# A minibinder at the helix and strand surface of LAMTOR3-B

The target was Ragulator complex protein LAMTOR3-B from Glomeromycetes, or possibly one domain of it: MGEELQTYFNKLLTRIDGLKAVTVTDGDGVILIKSVSNDVSPRVLEPALSTTFSVVSDQASKLGLKKNKSIVSLFGLFQIVQFNHTPLITTLVADSGSNTGVLLDLGNELKEVTDIIASALSERQVIV

The starting design was a 64-residue minibinder: SDEERLIRRAAGLIYEFEDDLTPENAEIVDPRVRYDPKTDSLTITLTVIKDGIESDKTFIFIID

The binder's first helix lay across a helical face of the target that included Leu49, Thr52, Val56, Ala60 and Leu63, and ended near target Phe75. Its fourth strand paired with the target's backbone between Lys67 and Leu74. All structures and binding effects described here were computed, not measured. Each design was made from the best one so far, the incumbent, and compared with it.

## The paired strand and the end of the helix

T58E replaced binder Thr58, a fourth-strand residue that rested against target Leu74 and shared a backbone hydrogen bond with it. Predicted binding was essentially unchanged, and the starting design stayed. Glutamate kept the hydrogen bond but lost the packing, which suggested that the packing contributed little.

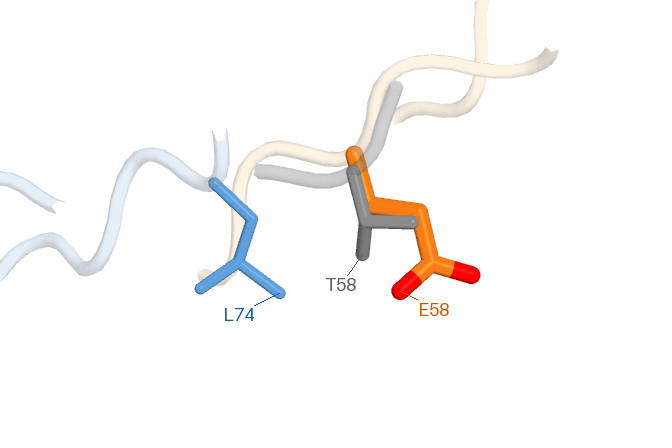
T58E beside target Leu74, with the old side chain in gray, the new one in orange and the target in blue. Each close-up shows one of several predicted models, with close polar atoms joined by dashes; the text counts only contacts that most of the models share.

T58V gave the same neighbour of target Leu74 a methyl group in place of its hydroxyl. The design was level with the incumbent by the score and was not kept. Valine, branched like threonine and well suited to strands, preserved both the packing and the backbone bond.

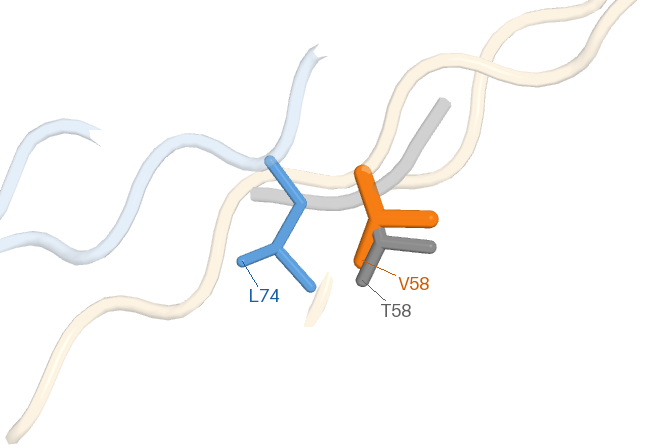
T58V beside target Leu74.

F17Y added a hydroxyl to binder Phe17, which sat at the end of the helix among target Arg43, Leu49, Phe75 and Phe78. The substitution was predicted to improve binding and was carried forward. Tyrosine touched the same residues except Phe78. Farther away, binder Asp40 gained a salt bridge to target Lys66, while binder Asp64 lost its backbone bond to target Lys67. The hydroxyl had no evident partner, so the local contacts did not explain the gain.

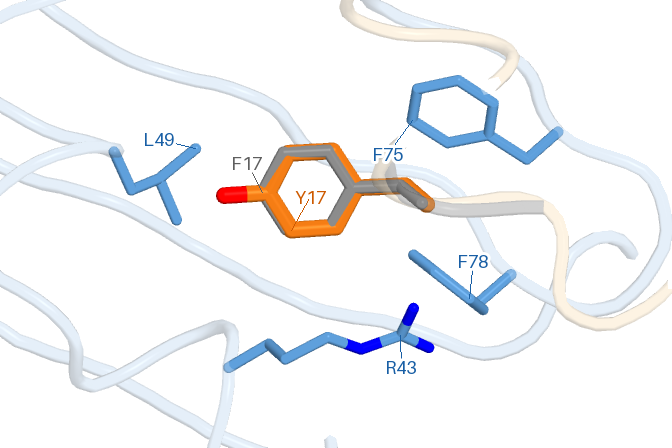
F17Y among target Arg43, Leu49, Phe75 and Phe78.

E18V altered the loop after the helix, where binder Glu18 lay against target Phe75 and hydrogen-bonded to the backbone of Gly76. This design was far inferior by the score and was dropped. It could not be placed reliably on the target, leaving its contacts unknown. Valine's side chain cannot form hydrogen bonds, so the loop may have lost an anchor.

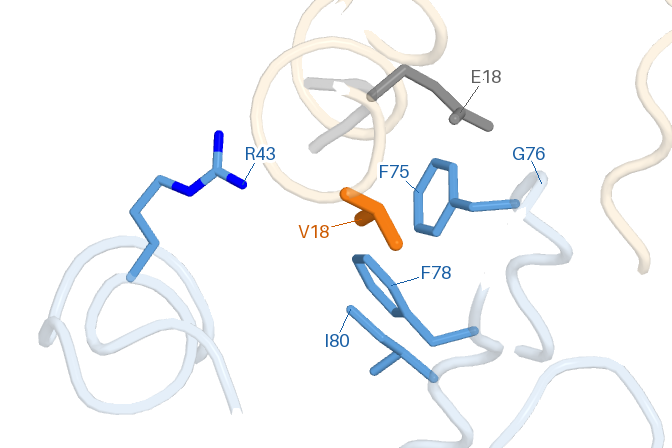
E18V superimposed on the incumbent's pose, with target Arg43, Phe75, Gly76, Phe78 and Ile80.

## Along the helical face

R9L+Y15F changed two helix residues: binder Arg9 contacted target Val55 and Val56, whereas Tyr15 had no consistent partner on the target. The pair was predicted to improve binding, and this design became the incumbent. Leu9 kept both valine contacts and added target Gln59, which binder Asp2, Arg5 and Leu6 now also engaged. Phe15 remained out of steady contact. Leucine plausibly suited the nonpolar patch better than a charged arginine, although neither substitution was tested alone.

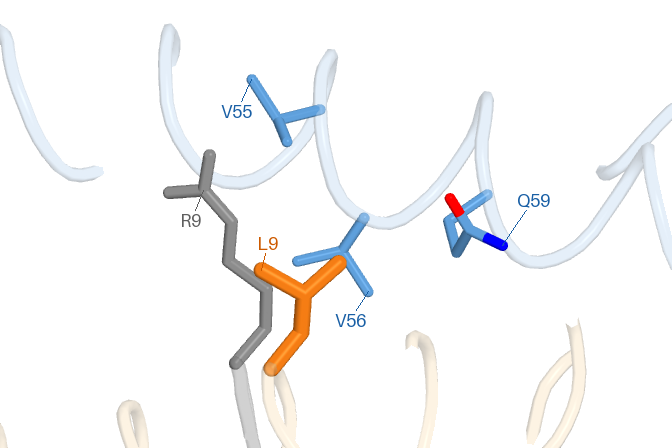
R9L with target Val55, Val56 and Gln59.

E16Q neutralized binder Glu16, a helix residue that made a backbone hydrogen bond with target Arg43 and lay near the like charge of target Glu46. The score did not separate the designs, and glutamate stayed. Gln16 kept the bond, and binder Glu3 gained contact with target Leu63. Any repulsion that was relieved had probably been weak.

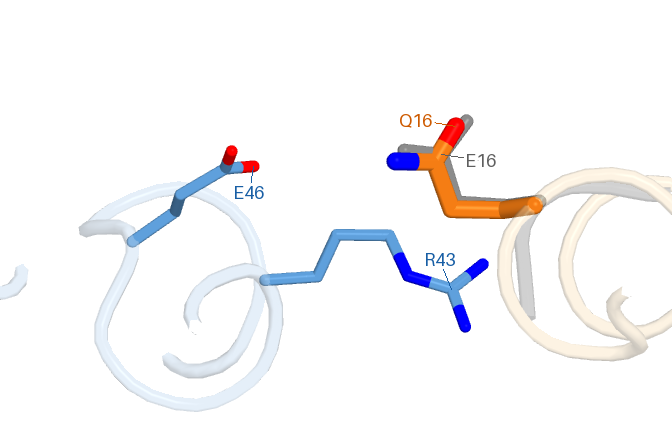
E16Q near target Arg43 and Glu46.

L13Y+T58Y put tyrosines into both helix and strand. Binder Leu13 only grazed target Thr52, Val56, Ser73 and Phe75, while Thr58 paired with target Leu74. The combination was predicted to impair binding and was discarded. Yet Tyr13 packed against the residues leucine had grazed and hydrogen-bonded to target Gln82 and the Phe53 backbone, while Tyr58 kept threonine's contacts. Accommodating a large polar ring at position 13 may have cost more than the new bonds repaid, but the two effects were not separated.

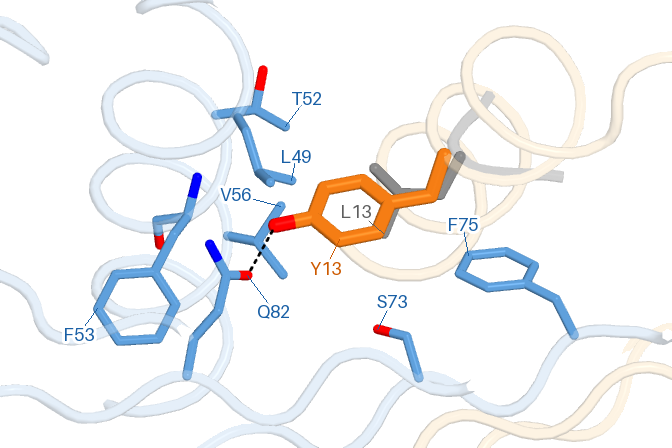
L13Y with target Leu49, Thr52, Phe53, Val56, Ser73, Phe75 and Gln82.

## The binder's tail and the Phe75 patch

D64N removed the side-chain charge of the binder's terminal Asp64, which in the incumbent leaned on target Lys69 and formed a salt bridge with it. The change was neutral for predicted binding and was not retained. Asparagine hardly reached the lysine, suggesting that this ion pair at the chain end had been worth little.

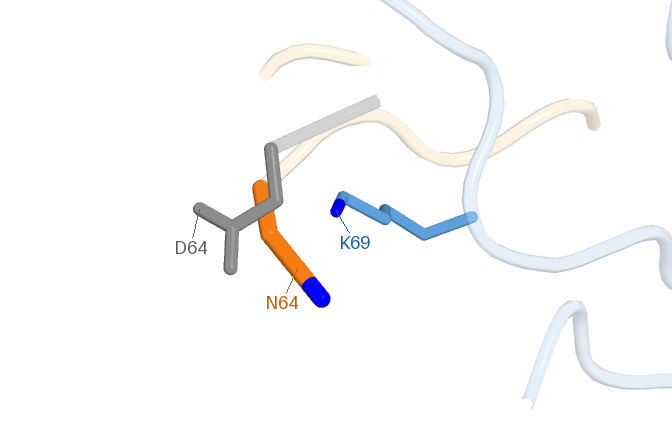
D64N beside target Lys69.

Y17F+D19P changed binder Tyr17, then touching target Leu49 and Phe75, and loop residue Asp19, which just brushed target Leu77. The design was inferior by the score and was set aside. Phe17 kept its neighbours and added target Phe78 and Ile80, while Pro19 made no lasting contact. Proline restricts the backbone and may have strained the loop, though this pair alone could not establish that.

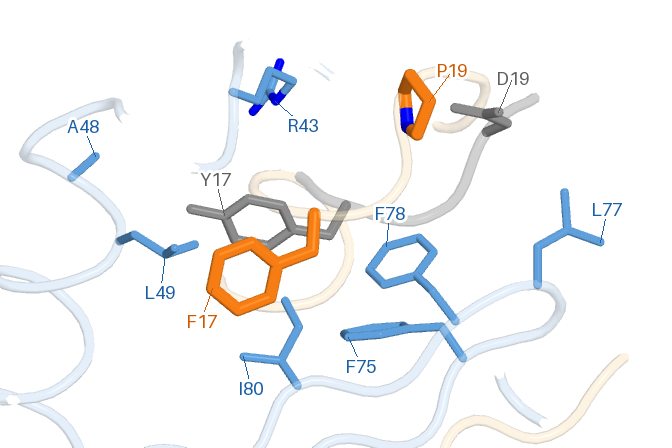
Y17F+D19P with target residues including Leu49, Phe75, Leu77, Phe78 and Ile80.

E18I+I60R replaced binder Glu18, the partner of target Phe75 and Gly76, and strand residue Ile60, whose backbone paired with target Val72. Together they were predicted to impair binding, and neither was kept. Arg60 preserved the pairing. Ile18 still touched Phe75 but lacked the bond to Gly76, and binder Asp2 and Leu6 lost hold of target Gln59. The missing Gly76 bond would fit the E18V result, although a charge beside Val72 could also have contributed.

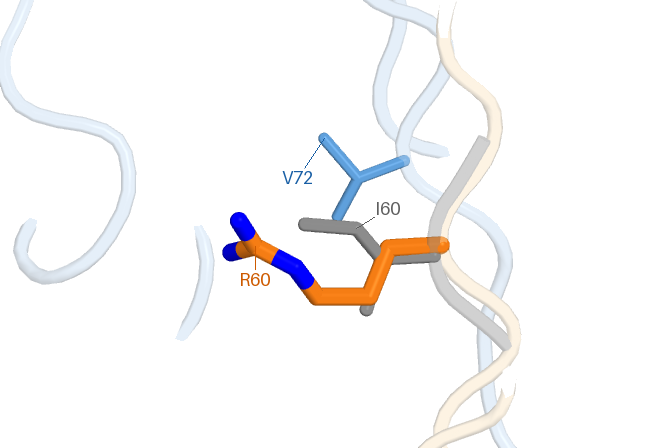
I60R opposite target Val72.

K57R exchanged one positive residue for another in the fourth strand, where binder Lys57 made only glancing contact with target Leu74 and Gly76. The design was far superior by the score and took over as incumbent. Arg57 settled against target Phe75 and Gly76, and binder Leu13 also gained contact with Phe75. Since the charge was conserved, the likely advantage was the reach and flat shape of the guanidinium group, which packs well against rings and peptide bonds.

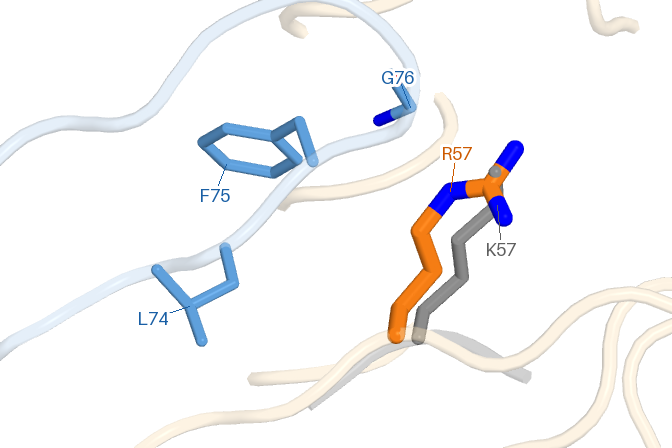
K57R with target Leu74, Phe75 and Gly76.

## The periphery and the ends of the helix

D40N altered binder Asp40 in the third strand, which by then had no stable contact with the target. Predicted binding stayed about the same, and the incumbent stood. Asparagine found no partner either, consistent with a peripheral position.

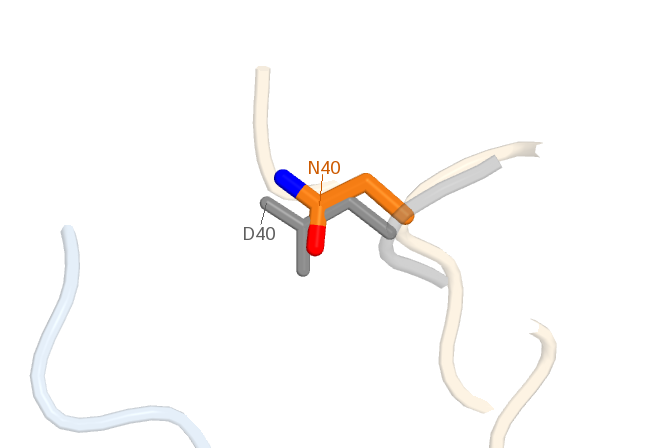
D40N, with no target residue near enough to be drawn.

L6F enlarged binder Leu6, which lay early in the helix against target Gln59, Ala60 and Leu63. It was predicted to impair binding, so leucine remained. The ring touched the same residues, but binder Asp2 lost its backbone bond to Gln59, Arg5 its packing there, and Leu9 its contact with target Val55. The extra bulk probably disturbed the seating of the helix.

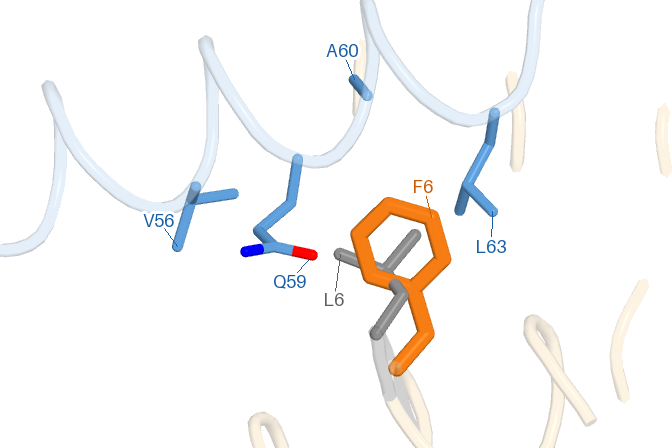
L6F against target Val56, Gln59, Ala60 and Leu63.

Y17F, now alone, removed the hydroxyl from binder Tyr17, which in this incumbent contacted target Arg43, Leu49, Phe75 and Phe78. The designs were comparable by the score, and tyrosine was retained. Phe17 kept Leu49 and Phe75, while binder Leu13 gained target Thr52 and Val56. The hydroxyl's earlier advantage thus seemed to depend on context. The result also cast suspicion on the proline in Y17F+D19P, although that design had lacked Arg57.

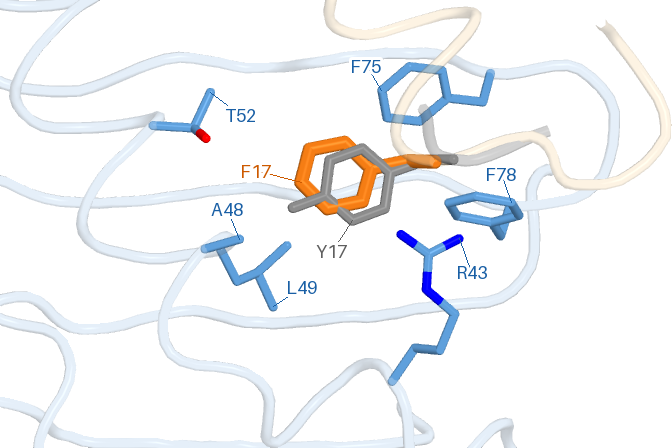
Y17F among target Arg43, Ala48, Leu49, Thr52, Phe75 and Phe78.

## The strand, the Leu65 loop and the nonpolar face

T58E was tried in the Arg57 background, with binder Thr58 still bonded to and resting on target Leu74. Once more predicted binding was largely unaffected, and threonine stayed. This time glutamate kept both interactions. The position appeared to work mainly through its backbone.

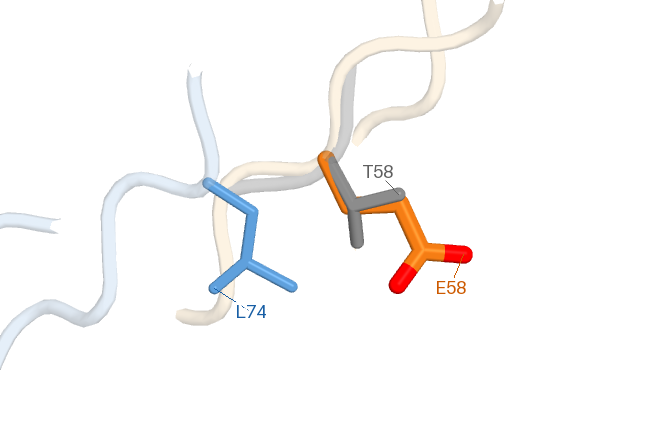
T58E next to target Leu74.

I63F placed a ring at the end of the fourth strand, where binder Ile63 touched target Leu65 and Lys66. It was predicted to improve binding and joined the incumbent. Phe63 kept those neighbours and extended to target Ala60, Lys67 and Asn68. Among other shifts, binder Asp40 regained its salt bridge to Lys66, while Arg57 lost contact with target Gly76. The broad ring probably filled the corner between the target's helix and loop more completely.

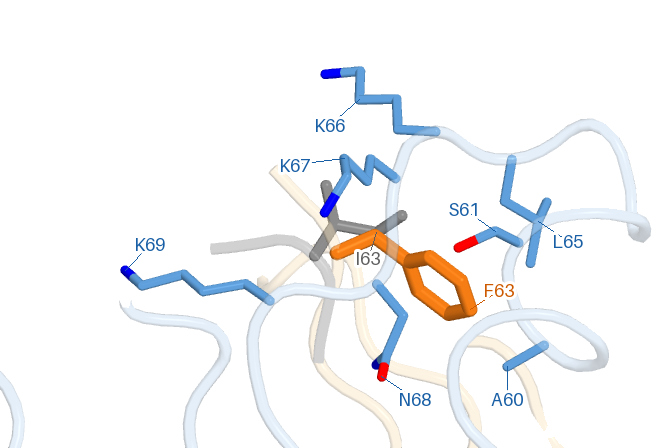
I63F with target Ala60, Ser61 and Leu65 through Lys69.

Y17L put an aliphatic side chain in place of binder Tyr17, then surrounded by target Leu49, Phe75, Phe78 and Ile80. The result was inferior by the score and was not adopted. Leucine reached only Phe75 and Ile80, and binder Asp2 lost its contacts with target Gln59 and Lys62. Since phenylalanine had been tolerated, this patch seemed to prefer the span of an aromatic ring.

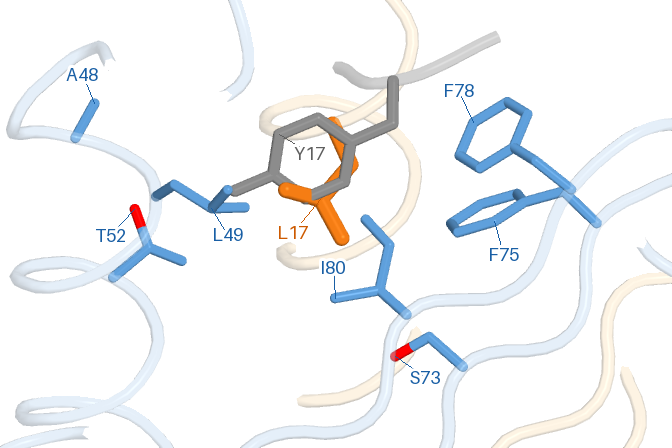
Y17L with target residues including Leu49, Phe75, Phe78 and Ile80.

L13F+F63V enlarged binder Leu13, which touched target Val56 and Phe75, and shrank Phe63, which covered target Ala60 and Leu65 through Asn68. The pair was predicted to impair binding severely, and the incumbent held. Phe13 kept Phe75 but traded Val56 for target Thr52, while Val63 lost Ala60 and Leu65. An underfilled corner would agree with I63F, and crowding at position 13 with L13Y+T58Y, so either or both could have been responsible.

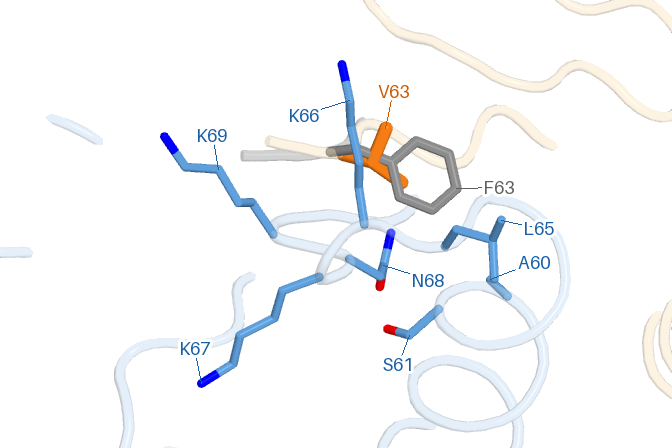
F63V with target Ala60, Ser61 and Leu65 through Lys69.

## The interface as a whole

The best design carried R9L+Y15F+F17Y+K57R+I63F. It was far superior to the start by the score, and its interface was modelled with confidence.

Its sequence was: SDEERLIRLAAGLIFEYEDDLTPENAEIVDPRVRYDPKTDSLTITLTVIKDGIESDRTFIFIFD

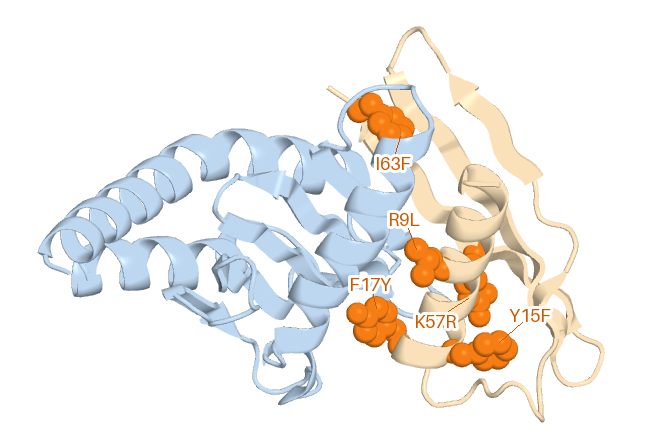
The final complex, with the target in pale blue, the binder in pale orange and the side chains that differ from the start as orange spheres.

For this target, the predictions favored a binder strand paired with the target's backbone through positions 58, 60, 62 and 64, with phenylalanines between them. Of those rings, only Phe63 was compared with alternatives, and it surpassed isoleucine beside target Ala60 and Leu65. Around target Phe75, they favored an aromatic residue at binder position 17, a glutamate at 18 able to bond to the target's Gly76 backbone, and arginine over lysine at 57. On the helical face, the preferred designs carried medium-sized nonpolar leucines at binder positions 6, 9 and 13.

The predictions tolerated different side chains at binder position 58 and loss of charge at 16, 40 or 64. They disfavored phenylalanine at 6, leucine at 17 and especially valine at 18. Rings at 13, isoleucine at 18, proline at 19, arginine at 60 and valine at 63 also appeared worth avoiding, with less certainty because each came with another substitution.